The target is the addiction module toxin RelE from Candidatus Nomurabacteria, possibly just one domain of it.

Target sequence: MLECKNMEIETVNKNIDDFLKNLEPTTNARTLRIIDFLSNYNYKLGLPYSRSLHDGLFELRIIGKKQVRIIYCFYNNKIYLLHGFVKKQNKIPKKDIDLAIERKNLLI

Starting nanobody, numbered sequentially along the chain: EVQLVESGGGLVQPGGSLRLSCAASGFTFSNALMAWFRQAPGKEREFVAESLMEDVAFYGASVVGRFTMSRDDSKNTVYLQMNSLRAEDTAVYYCAAAVWDDNDNGYQYWGQGTLVTVSS

Computed backbone of the complex, before any changes:
Amino acid sequence: MLECKNMEIETVNKNIDDFLKNLEPTTNARTLRIIDFLSNYNYKLGLPYSRSLHDGLFELRIIGKKQVRIIYCFYNNKIYLLHGFVKKQNKIPKKDIDLAIERKNLLI
Amino acid sequence: EVQLVESGGGLVQPGGSLRLSCAASGFTFSNALMAWFRQAPGKEREFVAESLMEDVAFYGASVVGRFTMSRDDSKNTVYLQMNSLRAEDTAVYYCAAAVWDDNDNGYQYWGQGTLVTVSS
Repeated sequence: MLECKNMEIETVNKNIDDFLKNLEPTTNARTLRIIDFLSNYNYKLGLPYSRSLHDGLFELRIIGKKQVRIIYCFYNNKIYLLHGFVKKQNKIPKKDIDLAIERKNLLI
Repeated sequence: EVQLVESGGGLVQPGGSLRLSCAASGFTFSNALMAWFRQAPGKEREFVAESLMEDVAFYGASVVGRFTMSRDDSKNTVYLQMNSLRAEDTAVYYCAAAVWDDNDNGYQYWGQGTLVTVSS
């Protein structure tokens, strides 16, 4: 059986780097493991870990004491992490979606 | 109706092993995030393990290296292999399931629990 190669993960800017760095250590460790999982499975990753949003955006879900979300996209055969936040409400707030769209548009 | 039924609990000596099972029904098992939690008397419920996919799991710090979670999608069942058991592992162990919805309340479905007692 052929092994799939990992798809490269990039953060789009310092803001998402800082988000990840500032997570509580246990939450950070879980988040980094899920990101590695995303790298391995790329387009094949789905529920319950990831779902498609709209406009080529995807939502990565890290369940724990805090509900971490990372919005990402695929571009030039890489995965770009666009925005990370802690979900406090049922819906992803419009501001977080809009920010992710803005950041994605800077790539294209 | 969603049901999660744990089994395999019992009395065991320190250093011993137990294997817990959780049979699931009432939802699409392959689309669910499955987990084990435990609650010792008088304590808050504690995260033990969660399955990301077949053979991939996260563990709580207190059990990493000693417990192994696995799942068998053909039997709608998850397992927790508990090795090197300690008195502090004494608790009621719960199976839990998270199905993605917009409410995002974590694990929505819970079993009745199975008691594990580790006593010298």

Every structure and binding outcome here is a prediction, with no affinity measurements behind it.

## Trial 1: Positions 51, 53 and 100

The first trial is Ser51Asn + Met53His + Trp100Tyr. In the binder's CDR2, Ser51 grazes the target's Tyr49, and Met53 rests on its Phe37 and Tyr41. In CDR3, Trp100 lies across target residues Leu47, Pro48, Ser50, Arg51, Glu59 and Arg61.

The variant ranks worse than the starting design and has no reliable pose. A smaller ring at 100 may cover less of that broad patch, but any of the swaps could be responsible.

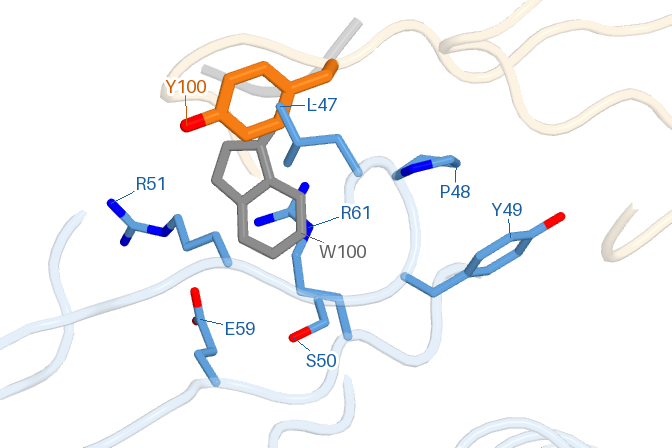
Trp100Tyr near the target's Leu47, Pro48, Arg51 and Arg61, with the old side chain gray, the new one orange and target residues blue. Each close-up shows one of several predicted models, with close polar atoms joined by dashes; only those that persist from model to model count as bonds in the text.

## Trial 2: A charge in CDR1

Asn31Asp puts a negative charge on a binder residue that only brushes the target's Leu47 and Pro48.

It comes out behind in the prediction, with no convincing placement on the target. Such light contacts do little to explain the loss.

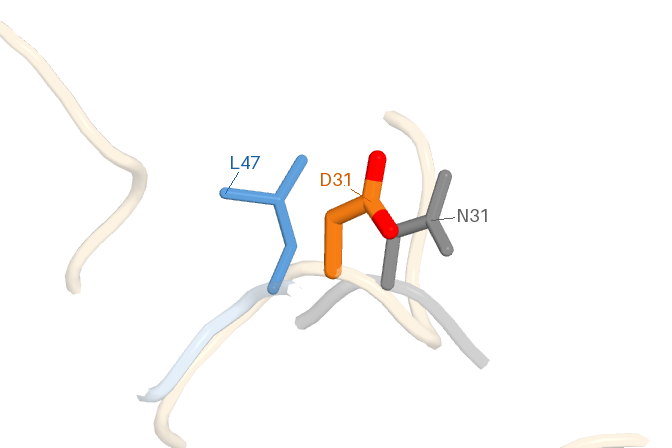
Asn31Asp beside the target's Leu47.

## Trial 3: Glutamine at 100

Trp100Gln, made alone, replaces the binder ring that spans the target's Leu47, Pro48, Ser50, Arg51, Glu59 and Arg61.

The modelled interaction gets weaker, and the pose becomes uncertain. Glutamine can form hydrogen bonds, but it lacks tryptophan's wide, flat face, which probably suits both the hydrophobic residues and the arginines here.

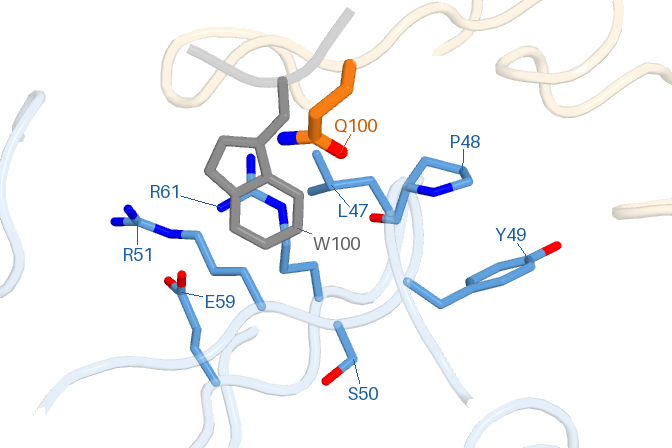
Trp100Gln amid the target's Leu47, Pro48, Ser50, Arg51, Glu59 and Arg61.

## Trial 4: Glycine in CDR2

Leu52Gly removes a binder side chain that sits against the target's Ile34, Phe37 and Tyr49. The backbone at this position also hydrogen-bonds to Tyr49.

This design comes out far ahead in the prediction and becomes the working design. Gly52 keeps the backbone bond, and the binder's Asn31 now settles against the target's Leu47. Leucine may have been crowding the interface despite its contacts, so that removing it lets the loops seat more comfortably.

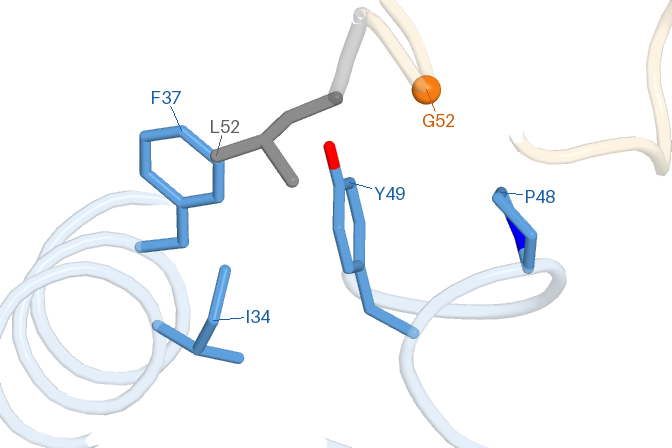
Leu52Gly near the target's Ile34, Phe37, Pro48 and Tyr49.

## Trial 5: Two tryptophans

Met53Trp + Phe58Trp enlarges two CDR2 side chains. In the working design, Met53 touches the target's Tyr49, while Phe58 leans on Arg30 and Arg33 of a target helix.

The modelled interaction gets stronger, and both swaps are carried forward. Trp53 reaches the target's Tyr41, Leu45, Gly46 and Tyr49 and hydrogen-bonds to the backbone of Leu47. Trp58 lies on the target's Arg33 and Ile34. The larger rings plausibly fill this largely hydrophobic surface better, though the trial cannot divide the credit.

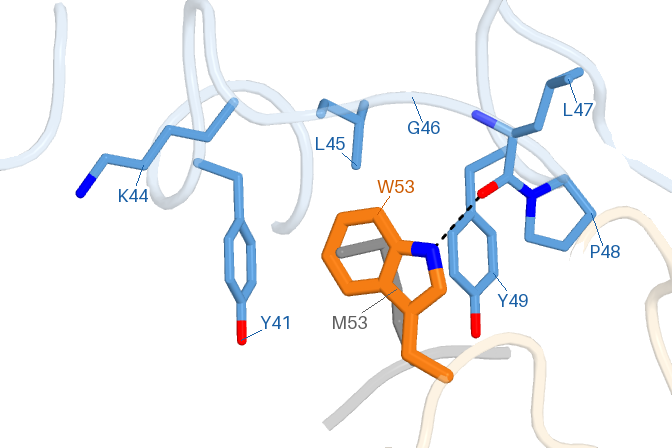
Met53Trp with the target's Tyr41, Leu45, Gly46, Leu47 and Tyr49.

## Trial 6: Positions 33 and 56

Next is Leu33Val + Val56Pro. The binder's Leu33, in CDR1, nestles against the target's Pro48, Tyr49 and Ile63, and its Val56 meets the target's Phe37.

The pair ranks far worse and yields no trustworthy pose. Valine may be too short to reach across that patch, or proline may distort CDR2.

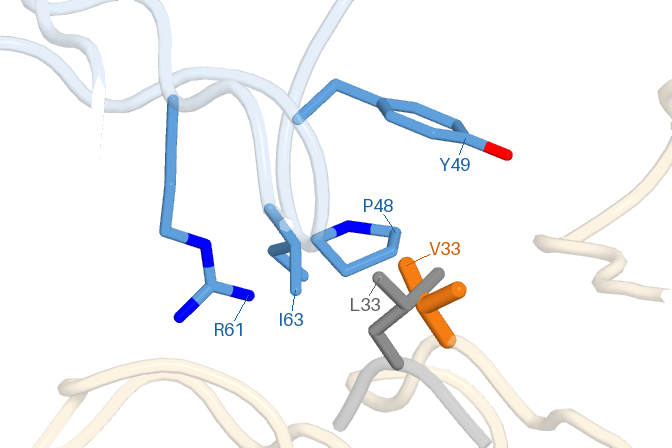
Leu33Val near the target's Pro48, Tyr49, Arg61 and Ile63.

## Trial 7: Position 31 again

Asn31Asp returns, now in a binder whose Asn31 rests against the target's Leu47.

It ranks about the same, and the working design keeps asparagine. The similarly shaped Asp31 makes the same contact. This swap fared worse in the starting design, so its effect appears to depend on the rest of the interface.

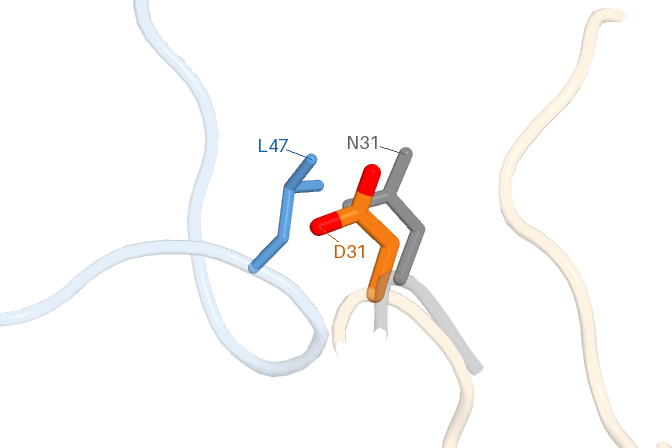
Asn31Asp next to the target's Leu47.

## Trial 8: Positions 30, 105 and 106

This trial combines Ser30Asp + Asn105Asp + Gly106Trp. The binder's Ser30 skims the target's Leu47. In CDR3, Asn105 hydrogen-bonds to the target's Asn90, and Gly106 lightly touches its Ile63 and Gln67.

The modelled interaction gets much weaker. Asp30 holds no lasting contact, and Asp105 loses the hydrogen bond, only grazing the target's Gln67 and Lys87. Trp106 does lie on the target's Ile63 and Gly64, and Trp58 picks up its Tyr49. The lost bond or strain from replacing glycine may outweigh that added packing.

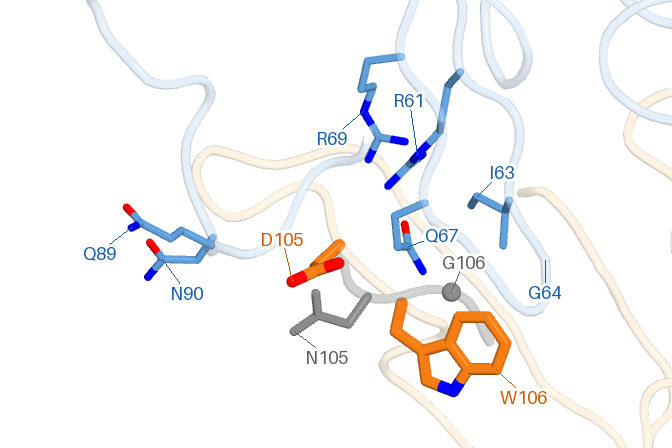
Gly106Trp and Asn105Asp near the target's Ile63, Gly64, Gln67 and Asn90.

## Trial 9: Phenylalanine at 58

Trp58Phe restores the binder's original residue where tryptophan covers the target's Arg33 and Ile34.

The reversal comes out behind in the prediction. Phe58 touches the target's Arg33, Phe37 and Tyr49 but misses Ile34, suggesting that the larger ring fits the helix better. Because this swap is made alone, it supports a contribution from Trp58 itself.

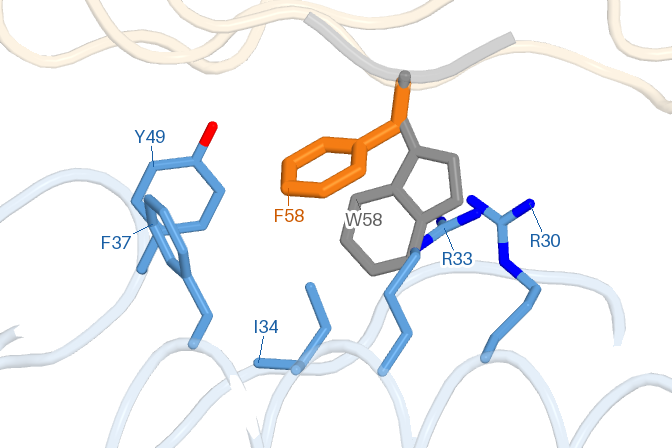
Trp58Phe against the target's Arg30, Arg33, Ile34, Phe37 and Tyr49.

## Trial 10: Glycine and proline

Ser30Gly + Gly106Pro changes two lightly engaged binder residues, Ser30 by the target's Leu47 and Gly106 by its Ile63 and Gln67.

The result ranks far worse, without a dependable pose. Proline restricts the backbone where glycine leaves it free, so CDR3 may lose a shape it needs. The swap at 30 could also contribute.

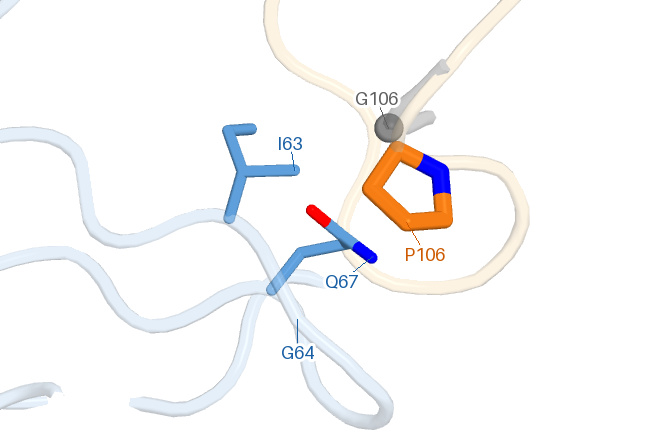
Gly106Pro, overlaid on the earlier design's pose, near the target's Ile63, Gly64 and Gln67.

## Trial 11: Glycine at 107

Tyr107Gly strips away the CDR3 ring that rests on the target's Ile63.

The prediction puts this variant far behind. The binder shifts, leaving Gly107 in faint contact with the target's Arg61, Gln67 and Asn90. The binder's Ala35, Phe37 and Phe47 now meet the target's Ile63, Gly64 and Arg30, respectively. Those contacts do not make up the loss, and the tyrosine probably helps hold the binder's orientation.

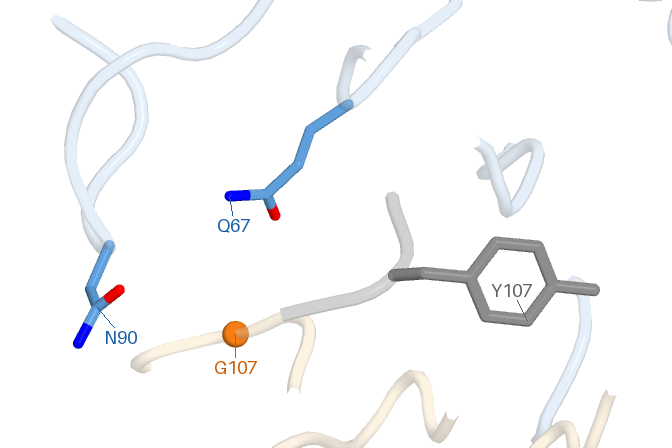
Tyr107Gly, with the old binder overlaid on the new pose, near the target's Gln67 and Asn90.

## Trial 12: Positions 32, 103 and 106

In Ala32Ile + Asn103Gln + Gly106Ile, each binder side chain grows. Ala32 brushes the target's Pro48, Asn103 hydrogen-bonds to its Asn90, and Gly106 skims its Ile63 and Gln67.

The modelled interaction is much weaker, and no clear pose emerges. Isoleucine may crowd either small site, and the longer glutamine may misplace the hydrogen bond. Replacing Gly106 is a recurring suspect, though this trial does not isolate it.

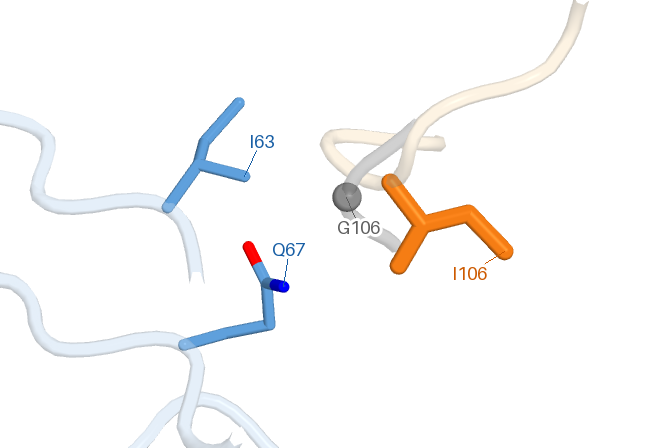
Gly106Ile beside the target's Ile63 and Gln67.

## Trial 13: Positions 32, 33 and 53

Ala32Lys + Leu33Tyr + Trp53Met alters CDR1 and CDR2 together. Ala32 lies just within reach of the target's Pro48, and Leu33 contacts its Pro48, Tyr49 and Ile63. Trp53 covers the target's Tyr41, Leu45, Gly46 and Tyr49 and bonds to the Leu47 backbone.

This combination ranks far worse and cannot be placed with confidence. Methionine has no ring NH to donate that bond, while lysine and tyrosine may overfill the space around the target's Pro48.

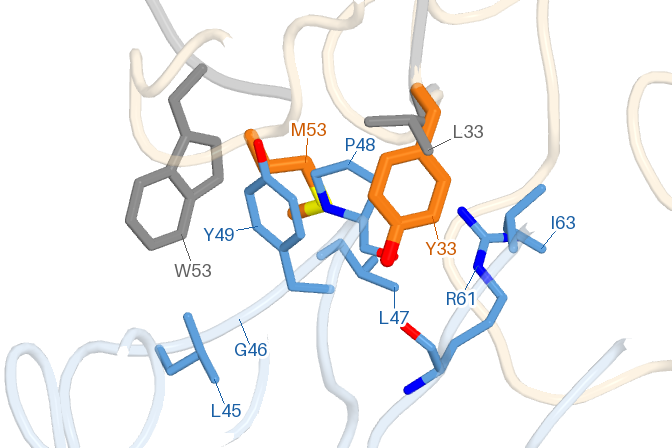
Trp53Met and Leu33Tyr, overlaid on the earlier design's pose, near the target's Leu45, Leu47, Pro48, Tyr49 and Ile63.

## Trial 14: Positions 33, 99 and 105

Now comes Leu33Met + Val99Thr + Asn105Leu. The binder's Leu33 sits on the target's Pro48, Tyr49 and Ile63, Val99 grazes its Arg61, and Asn105 hydrogen-bonds to its Asn90.

The variant comes out ahead in the prediction and becomes the working design. Met33 keeps leucine's partners, and the Thr99 backbone hydrogen-bonds to the target's Arg61. Leu105 lies along the target's Gln67, Lys87, Lys88 and Gln89, whose long side chains offer nonpolar stems beneath their polar tips.

Elsewhere, the binder's Trp58 gains the target's Tyr49, Trp100 trades contact with Tyr49 for a hydrogen bond to the Pro48 backbone, and Asp104 forms a salt bridge with Arg51. The improvement may reflect a better overall fit, and no single swap can claim it.

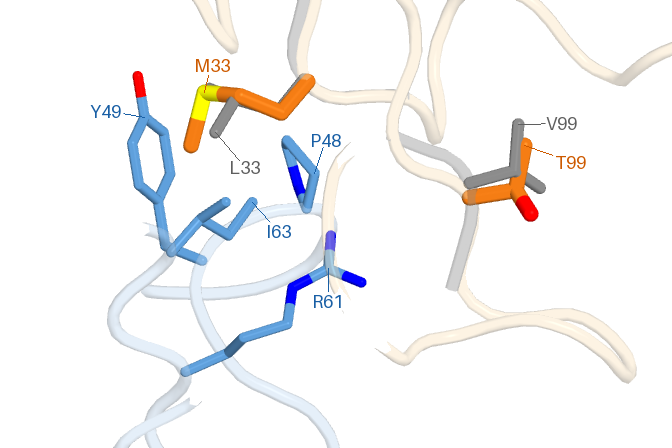
Leu33Met and Val99Thr with the target's Pro48, Tyr49, Arg61 and Ile63.

## Trial 15: Arginine at 106

Gly106Arg is made alone, at a binder position whose backbone now hydrogen-bonds to the target's Gln67.

The modelled interaction weakens sharply. The pose moves, and Arg106 only brushes Gln67. The binder's Asp102 loses its backbone bond to the target's Asn90, and Asp104 loses its salt bridges to Arg51 and Lys87. Charge repulsion may contribute, but variants with tryptophan, proline or isoleucine here also fell far behind, suggesting a need for glycine's small size or flexibility.

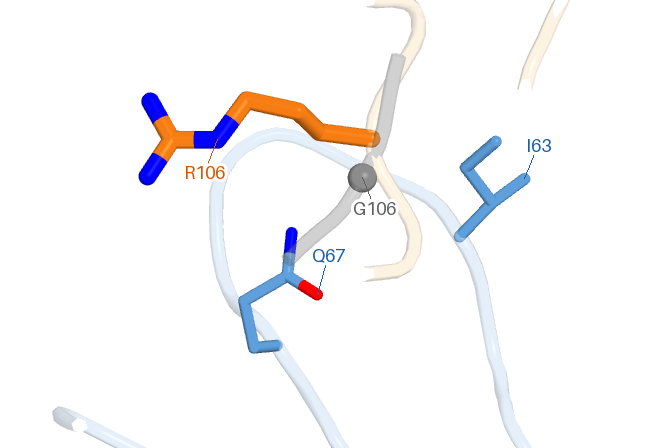
Gly106Arg near the target's Ile63 and Gln67.

## Trial 16: Positions 52 and 58

Gly52Tyr + Trp58Asp moves bulk within CDR2. The Gly52 backbone bonds to the target's Tyr49, while Trp58 covers its Arg33, Ile34, Phe37 and Tyr49.

The design ranks far worse. Tyr52 takes over Trp58's partners, and Asp58 forms a salt bridge with the target's Arg33. However, the backbone bond at 52 is gone, and Trp53 loses the target's Phe37 and Gly46 along with its bond to Leu47. Tyrosine may crowd the loop, as leucine seemed to, and a salt bridge may be a poor substitute for the ring at 58.

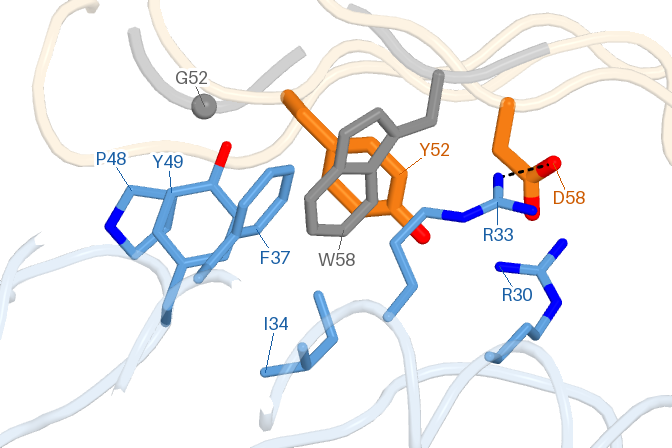
Trp58Asp and Gly52Tyr among the target's Arg33, Ile34, Phe37 and Tyr49.

## Trial 17: Isoleucine at 102

Asp102Ile puts a hydrophobic side chain on a CDR3 residue whose backbone hydrogen-bonds to the target's Asn90.

The modelled interaction is essentially unchanged, and the working design retains aspartate. Ile102 makes only glancing contact with Asn90, so neither the bond nor the charge seems essential here.

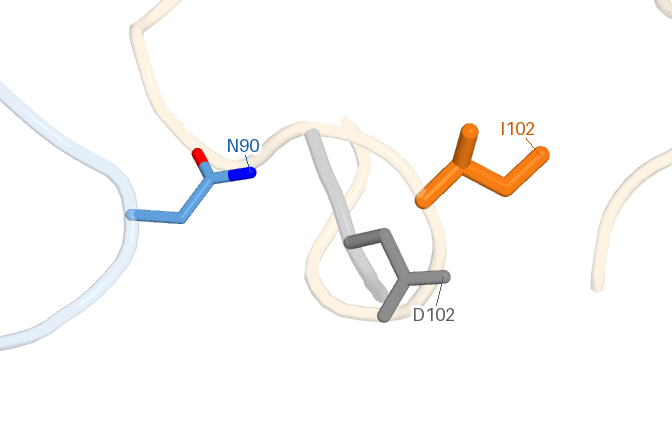
Asp102Ile beside the target's Asn90.

## Trial 18: Positions 33, 50 and 107

Met33Asn + Glu50Gly + Tyr107Gln involves each of the binder's CDRs. Met33 rests on the target's Pro48, Tyr49 and Ile63, Glu50 forms a salt bridge with its Arg30, and Tyr107 also contacts Ile63.

The variant comes out far behind in the prediction, with no credible pose. It removes the salt bridge and makes both partners of Ile63 more polar, and either change could account for the loss.

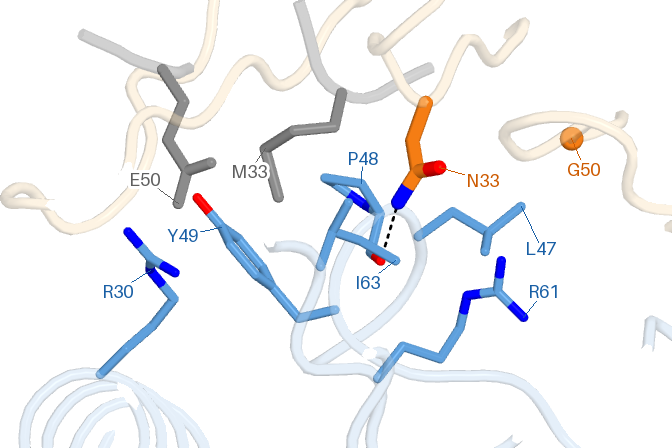
Met33Asn and Glu50Gly near the target's Arg30, Pro48, Tyr49 and Ile63.

## What the predictions favor

The best design overall comes from trial 14 and carries Leu33Met + Leu52Gly + Met53Trp + Phe58Trp + Val99Thr + Asn105Leu. It ranks far better than the start, with a confidently predicted interface.

Final sequence: EVQLVESGGGLVQPGGSLRLSCAASGFTFSNAMMAWFRQAPGKEREFVAESGWEDVAWYGASVVGRFTMSRDDSKNTVYLQMNSLRAEDTAVYYCAAATWDDNDLGYQYWGQGTLVTVSS

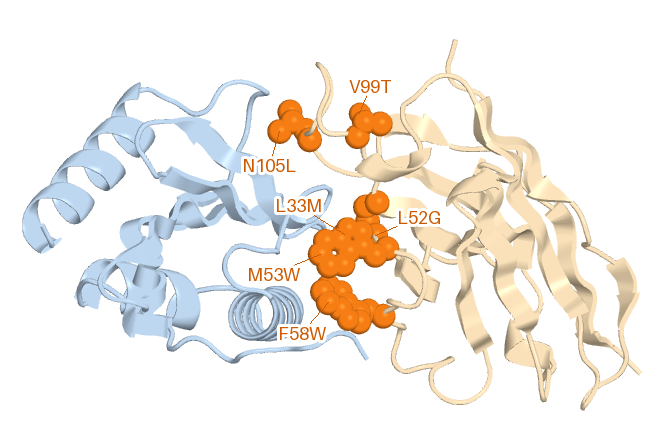
The final complex, with the target pale blue, the binder pale orange and side chains that differ from the start as orange spheres.

The predictions favor broad aromatic side chains with room to seat. In CDR2, that means glycine at 52, with its backbone bonded to the target's Tyr49, and tryptophans at 53 and 58 covering the target's helix and the loop around Leu45. In CDR3, Trp100 spans the surface from the target's Leu47 to Arg61, and Tyr107 covers Ile63. Single swaps support the choices at 52, 58, 100 and 107, while Trp53 was only tested alongside other changes.

Methionine or leucine at binder position 33 suits the target's Pro48, Tyr49 and Ile63. Thr99 and Leu105 are favored as a group with Met33. Acidic binder residues meet the target's positive charges, Glu50 pairing with Arg30 and Asp104 with Arg51 and Lys87, although neither was tested alone and Asp104 also sits near the target's like-charged Glu59.

Positions 31 and 102 appear more forgiving once the surrounding interface is established. The predictions argue against bulk at 52, any of the tested replacements for Gly106, and shrinking the aromatic rings, even when such swaps create new contacts.